# A nanobody against a bacterial effector binding domain, substitution by substitution

We begin with a nanobody that sits across a helix of its target and reaches into the neighboring loops. The target is a bacterial transcription activator effector binding domain-containing protein from Pseudomonadota. None of these binders has been made or tested, and every structure and binding effect is a prediction.

Here is the target: MDRKTVEPMTVLYATQELTIPEVGRYAEKYLPELMAQAKQRDLKVVGPWVFISYQLPKNGKDRYRVEFCLPIAPADNPVAGAFPIKSLGQFSCAFVPYHGGLRQLFSQGYQPLVRDMVAAKMAFTGESREVYHAWNGPNSPDNRVEIQFGVA

And here is our starting design: EVQLVESGGGVVQPGGSLRLSCAASGFTISDGVMSWVRQAPGKGPEWVSSIIDLFNLTLYADSVKGRFTISRDNSKNTLYLQMNSLRPEDTALYYCARDKNFLSLGDFDVSSQGTLVTVSS

Computed backbone of the complex, before any changes:
């Protein structure tokens, strides 16, 4: 586990209340629509997908809010469209890389991060992020996901 | 009504073992973060162990690592603490609790009354 401050960014995004098992289904819905909107509105994509979770739940049954974010270059007077644009401020986090399929994301990605945060007596702010540096399908061993937990 | 009822305390010699049980009603233990806490005479509460089902993760205070094991039986909705190689320093009131928030260990919304564990020769 390491710590960093993520620099501010501008994102085109979709928001959805969902449960943990539903994240994949909604990602399949929103990600193509967001890419199409970026192209249609002449927005320059500058980074990997960022999924932001607000109050990550303690179980797979509770509903919570997720934002599916596409980082874009700032633009003067961007054309309006179906999806909003916002600025994200600095984000202080503890983070780990995860390599592999999504079946083991929680047990092999999240678990060591949470274990290390408890050992360091770090408090979770309630905001967490997944940054998809490489995506090759849900079962691919070649995925590279960075798990970020907000810290004070 | 949410309740936690613990059992299994008693007097044991150093090096002995005890198993604490904590039966939950009014909620499912696998849906939350569950903890064991102890309070020695004249001291404040000390976090002992937690189980986080979502990540298949068990956590222990350094003072008990390798000697204590937290577990659960979902069919009985019951949390356990297996305590081996007990020392006089483990003498305390032990209670189980449900954590109020994710990763804010020590902030509980329900707890049991506690069971006394005494380790003495």
């Amino acid at each position: 586990m390491d710590r960093k401050t993520v620099e501010p960014m501008t994102v085109l995004y979709a928001t959805q209340e969902l449960t943990i098992p539903e994240v994949g289904r909604y990602a399949e819905k929103y990600l193509p629509e967001l890419m199409a909107q970026a192209k249609q509105r002449d927005l320059k994509v500058v980074g990997p997908w960022v999924f932001i979770s607000y109050q990550l739940p303690k179980n797979g049954k509770d509903r919570y809010r997720v934002e599916f974010c596409l980082p874009i270059a700032p633009a003067d007077n961007p054309v309006a469209g179906a999806f909003p644009i916002k600025s994200l401020g600095q984000f202080s986090c503890a983070f780990v890389p995860y390599h592999g399929g999504l079946r083991q994301l929680f047990s092999q990605g999240y678990q060591p991060l949470v274990r290390d945060m408890v050992a360091a007596k770090m408090a979770f702010t309630g905001e967490s992020r997944e940054v998809y540096h490489a995506w090759n399908g849900p079962n691919s061993p070649d995925n590279r996901v960075e798990i970020q937990f907000g810290v004070a | 009504e949410v309740q936690l009822v613990e059992s299994g305390g008693g007097v044991v010699q150093p090096g002995g073992s005890l198993r604490l049980s904590c039966a939950a009603s009014g909620f499912t233990i696998s849906d939350g973060v569950m903890s064991w806490v102890r309070q020695a005479p004249g001291k404040g509460p000390e976090w002992v162990s937690s189980i986080i089902d979502l990540f298949n993760l068990t956590l222990y205070a350094d003072s008990v690592k390798g000697r204590f094991t937290i577990s659960r039986d979902n069919s009985k909705n019951t949390l356990y603490l297996q305590m081996n190689s007990l020392r006089p320093e483990d003498t305390a009131l032990y209670y189980c609790a449900r954590d109020k928030n994710f990763l804010s260990l020590g902030d509980f919304d329900v707890s049991s009354q506690g069971t006394l564990v005494t380790v003495s020769s």

We number each chain sequentially, without an antibody scheme. Binder residues 54 to 59 follow the target helix from F106 to V118. Binder D31, V33, D99 and K100 meet the target loop around K58, while binder F102 and L103 lie against target V114, F124 and F149. Each trial is compared with the best design so far, which we call the reference.

## Trial 1: D31->S

In the presence of D31->S, predicted binding appears greatly diminished. The aspartate forms a salt bridge with target K61 and a backbone hydrogen bond with target N59. With serine, the binder has no reliable placement, plausibly because a short, neutral side chain cannot replace the charge pairing.

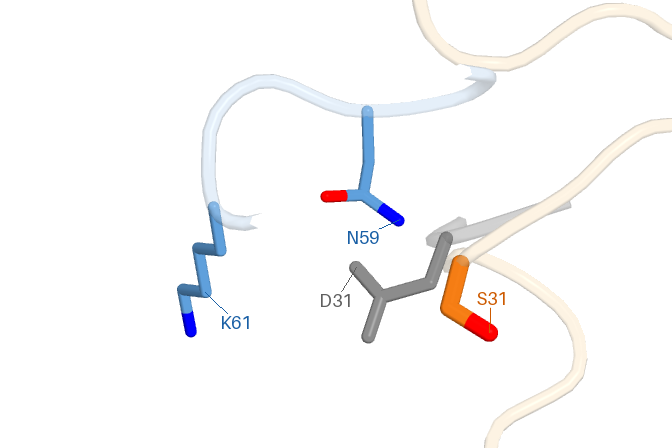
D31->S beside target N59 and K61, with the old side chain gray, the new one orange and target residues blue. Each close-up shows one of several predicted models, with close polar atoms joined by dashes; the description keeps to bonds found in a majority of the models.

## Trial 2: F102->L

When we assess F102->L, the variant is predicted to bind far more strongly than the reference. The phenylalanine lies against target V114, F124 and F149, whereas leucine meets target L56. Binder L103 already covers the first patch, so the smaller residue may relieve crowding while reaching another hydrophobic surface. We carry it forward.

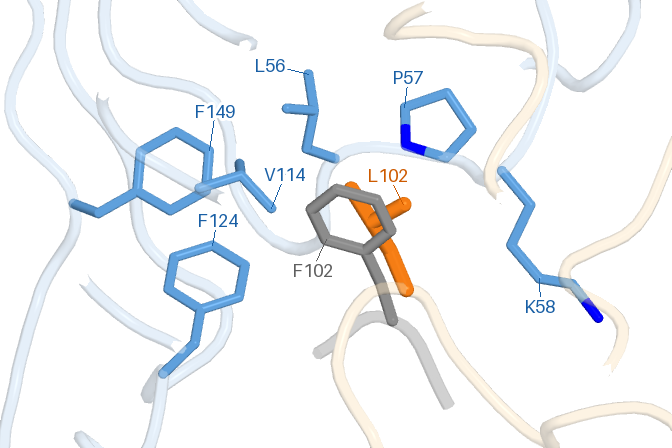
F102->L among target L56, K58, V114, F124 and F149.

## Trial 3: L54->A + L59->F + D99->G

Together, L54->A + L59->F + D99->G leave the modelled hold on the target much looser. In the reference, binder L54 nestles among target I20, K58, N59 and F106, binder L59 rests on target R115 and V118, and binder D99 makes a backbone hydrogen bond with target K58. The variant finds no convincing position. Lost hydrophobic surface, added bulk or a floppier backbone could each contribute.

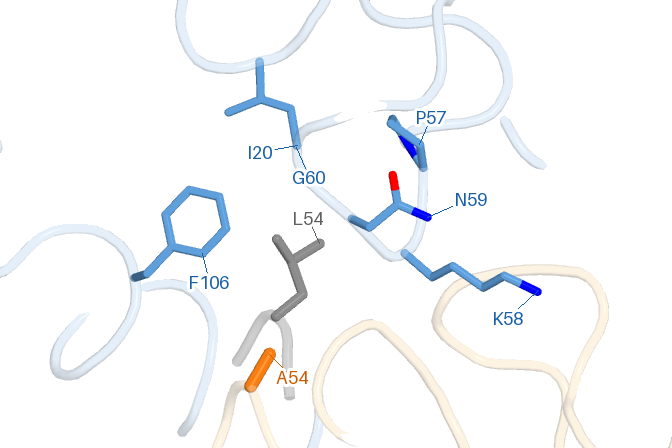
L54->A near target I20, K58, N59 and F106.

## Trial 4: F55->H

Computed affinity following F55->H turns out far lower. The phenylalanine fits against target F106, Y110, Q111 and V114, with a backbone hydrogen bond to Q111. Histidine leaves the binding arrangement uncertain. It is still aromatic, but probably too small and polar for this largely hydrophobic face.

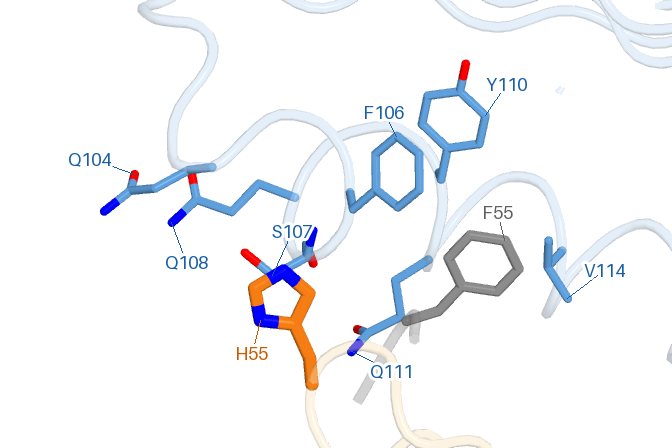
F55->H laid onto the reference pose, near target F106, Y110, Q111 and V114.

## Trial 5: L105->P

With L105->P, predicted binding appears sharply diminished. The leucine only grazes target V118, and proline makes no lasting contact. So small a loss hardly explains the result. Perhaps proline's constrained backbone distorts the loop carrying binder L102 and L103.

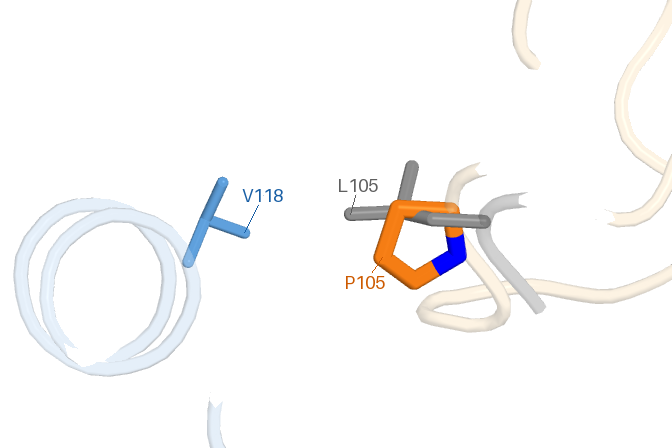
L105->P beside target V118.

## Trial 6: V33->Q

Next we assess V33->Q, and the variant is expected to bind more strongly than the reference. Valine and glutamine both lean on target K58. A polar amide may suit the lysine's surroundings, but the contacts do not explain the gain. This becomes our reference.

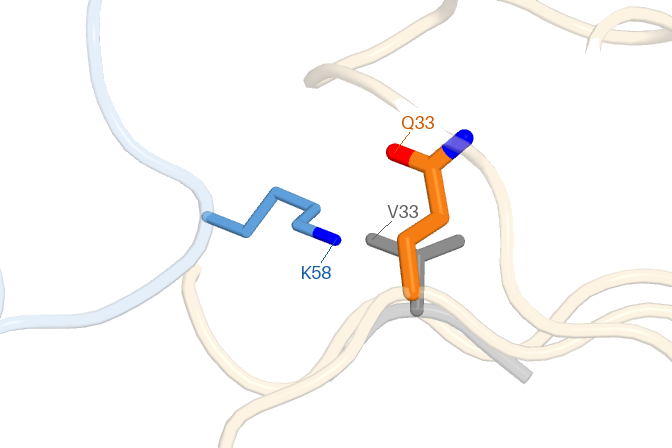
V33->Q beside target K58.

## Trial 7: L103->D

L103->D leaves the binder's predicted grip much looser. The leucine covers target V114, F124 and F149, and with aspartate no dependable complex emerges. Burying a carboxylate against these nonpolar side chains would strip away its water with little in return, which is the likely problem.

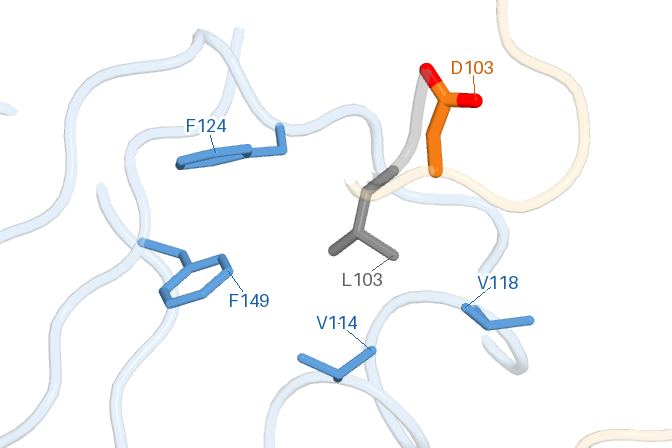
L103->D among target V114, V118, F124 and F149.

## Trial 8: Q33->V + N56->D + S104->N

Predicted affinity following Q33->V + N56->D + S104->N turns out higher. The restored valine still touches target K58. Binder D56 keeps the backbone hydrogen bond to target Q111 and adds contact with target S107. Where the serine has no steady partner, binder N104 lies against target F124 and hydrogen bonds to its backbone. Binder L103 also picks up target M117.

Since the valine undoes a favorable substitution, the gain plausibly comes from position 56, position 104 or both, though none is tested alone. We carry all three forward.

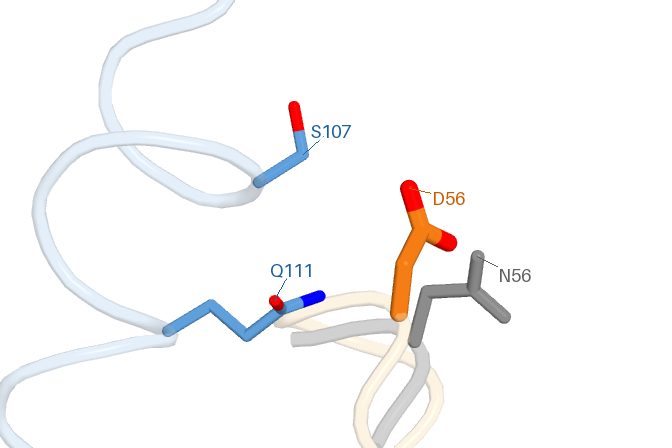
N56->D beside target S107 and Q111.

## Trial 9: L54->M

In the presence of L54->M, modelled binding appears diminished. Methionine retains the leucine's contacts with target I20, K58, N59 and F106, and even adds target P57, so contacts alone do not account for the decline. Its more flexible chain may cost more to hold still.

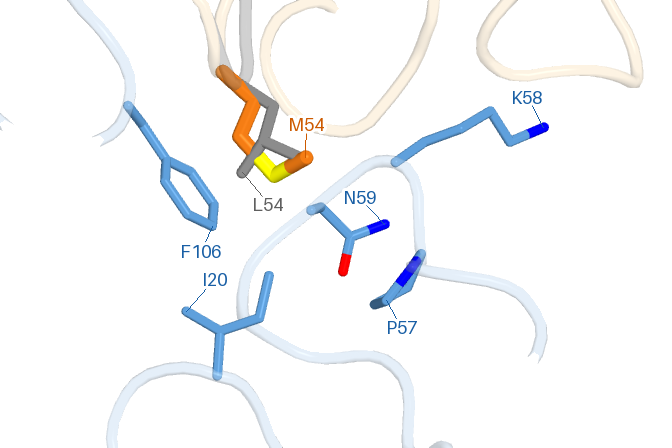
L54->M among target I20, P57, K58, N59 and F106.

## Trial 10: L59->I

The L59->I variant is predicted to bind far less strongly than the reference. Leucine spans target R115 and V118, but isoleucine reaches only V118, and binder N104 no longer nestles against target F124. These side chains are isomers, so shape seems to matter here: branching nearer the backbone may shift how the binder sits.

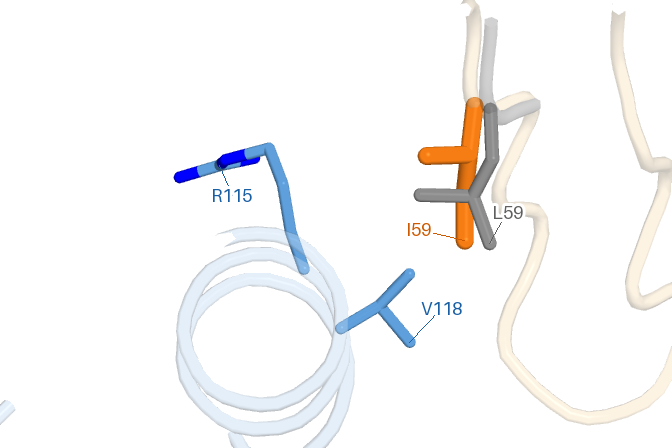
L59->I beside target R115 and V118.

## Trial 11: L59->N

L59->N leaves the computed hold far looser. The leucine's fit against target R115 and V118 gives way to an uncertain placement of the binder. Asparagine branches where leucine does but is polar. Taken with isoleucine, this suggests that the site needs both leucine's shape and its hydrophobicity.

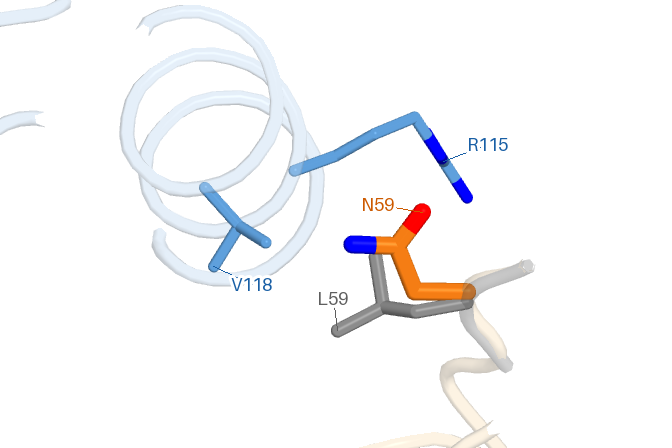
L59->N laid onto the reference pose, beside target R115 and V118.

## Trial 12: G32->A

Expected affinity following G32->A is essentially unchanged. Glycine has no steady contact with the target, and alanine just brushes target K58. There seems to be room for a methyl group but little reward for it, so the reference keeps glycine.

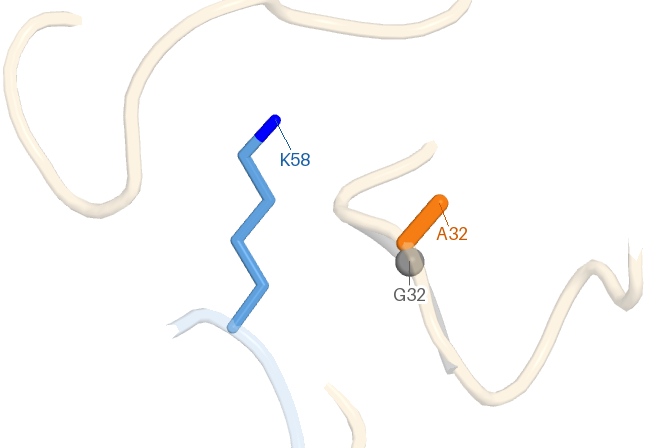
G32->A beside target K58.

## Trial 13: F55->N + L59->D + K100->D

With F55->N + L59->D + K100->D, predicted binding appears greatly diminished. In the reference, binder F55 and L59 lie along the target helix, and binder K100 makes a backbone hydrogen bond with target K58. The variant cannot be placed reliably. Although target R115 and K58 might seem to invite acidic partners, any attraction probably fails to repay the lost hydrophobic contact. We cannot separate the three effects.

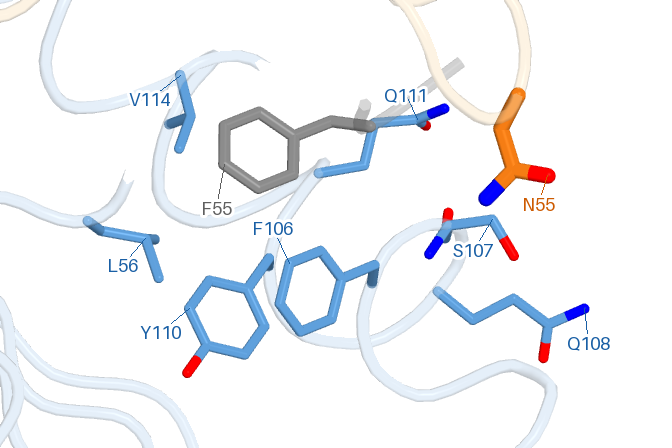
F55->N laid onto the reference pose, near target F106, Y110, Q111 and V114.

## Trial 14: F55->M + K100->Y + N104->V

When we assess F55->M + K100->Y + N104->V, the variant is predicted to bind far less strongly, with no well-defined position on the target. Methionine lacks the flat ring that meets target F106 and Y110. Tyrosine adds bulk where the binder bonds to target K58, and valine has no amide to offer the backbone of target F124. Any of these could be responsible.

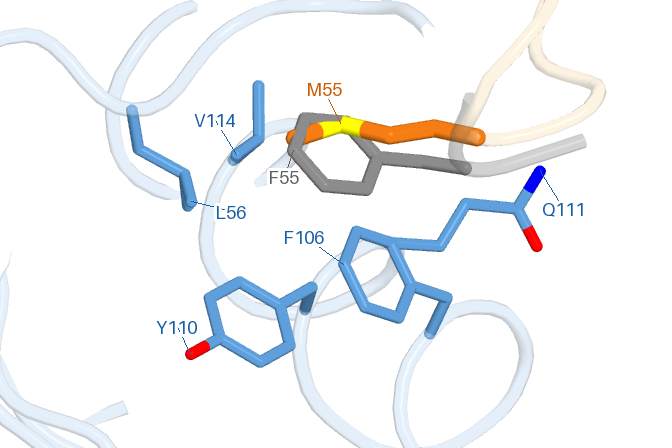
F55->M near target F106, Y110, Q111 and V114.

## Trial 15: F55->H

On the current reference, F55->H leaves the modelled hold much looser. Phenylalanine sits against target F106, Y110, Q111 and V114, while histidine again yields no trustworthy arrangement. Binder D56 and N104 apparently cannot compensate for a more polar ring here.

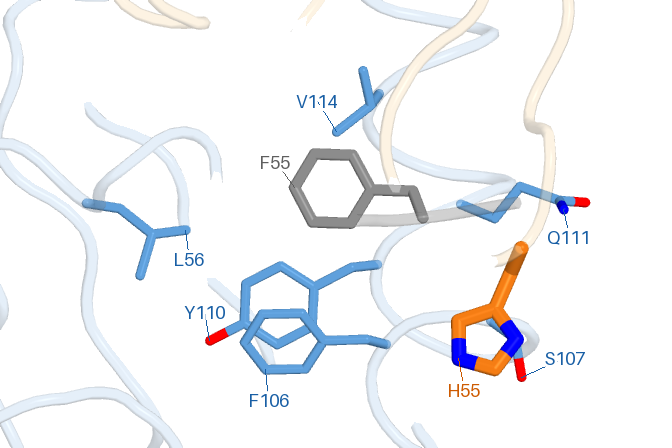
F55->H laid onto the reference pose, near target F106, S107, Y110, Q111 and V114.

## Trial 16: V33->N + N101->E + N104->S

Predicted affinity following V33->N + N101->E + N104->S turns out far lower. In the reference, binder V33 rests on target K58, binder N101 skims that lysine, and binder N104 bonds to the backbone of target F124. The variant's placement is unresolved. Serine may be too short to keep that bond, but either substitution near the lysine could matter as much.

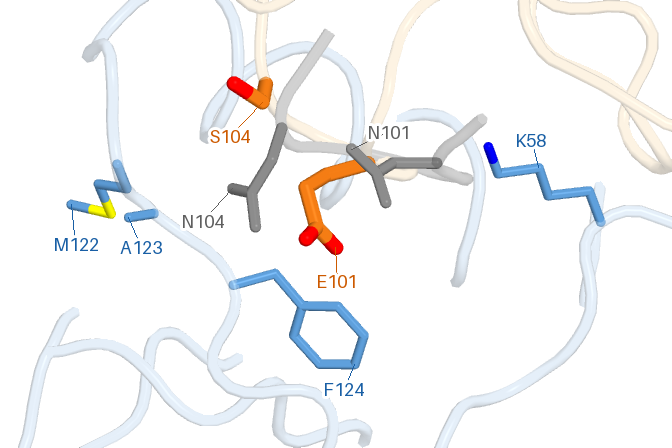
N104->S + N101->E with target K58, M122, A123 and F124.

## F102->L + N56->D + S104->N and what the target wants

Our best design is the reference from trial 8, which differs from the start by these three substitutions and is predicted to bind far more strongly.

Here is its sequence: EVQLVESGGGVVQPGGSLRLSCAASGFTISDGVMSWVRQAPGKGPEWVSSIIDLFDLTLYADSVKGRFTISRDNSKNTLYLQMNSLRPEDTALYYCARDKNLLNLGDFDVSSQGTLVTVSS

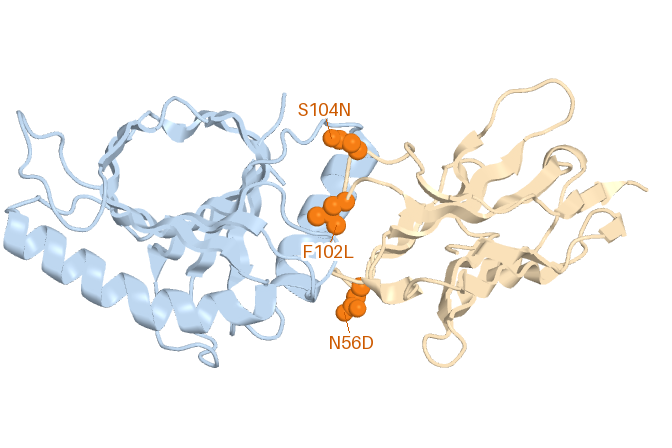
The whole final complex, with the target pale blue, the binder pale orange and side chains that differ from the start as orange spheres.

So what do the predictions favor? Along the target helix, they favor closely fitting hydrophobic side chains: phenylalanine at binder position 55 and leucines at 54 and 59, alongside binder L57, which is never varied. They also favor leucine at binder 102, facing target L56 and K58, and at binder 103, covering target V114, M117, F124 and F149.

Around that core, the favored design places polar partners. Binder D31 pairs with target K61, and binder D99 and K100 make backbone hydrogen bonds with target K58. Binder D56 meets target S107 and Q111, and binder N104 bonds to target F124, though these two are supported only in combination. Binder position 33 accepts valine or glutamine, and 32 accepts glycine or alanine.

The predictions argue against removing the acid at binder 31, placing proline at 105, or putting polar or charged residues at 55, 59 or 103. Even methionine at 54 or isoleucine at 59 lowers predicted binding, so this target appears to ask for a matching shape as well as a hydrophobic surface.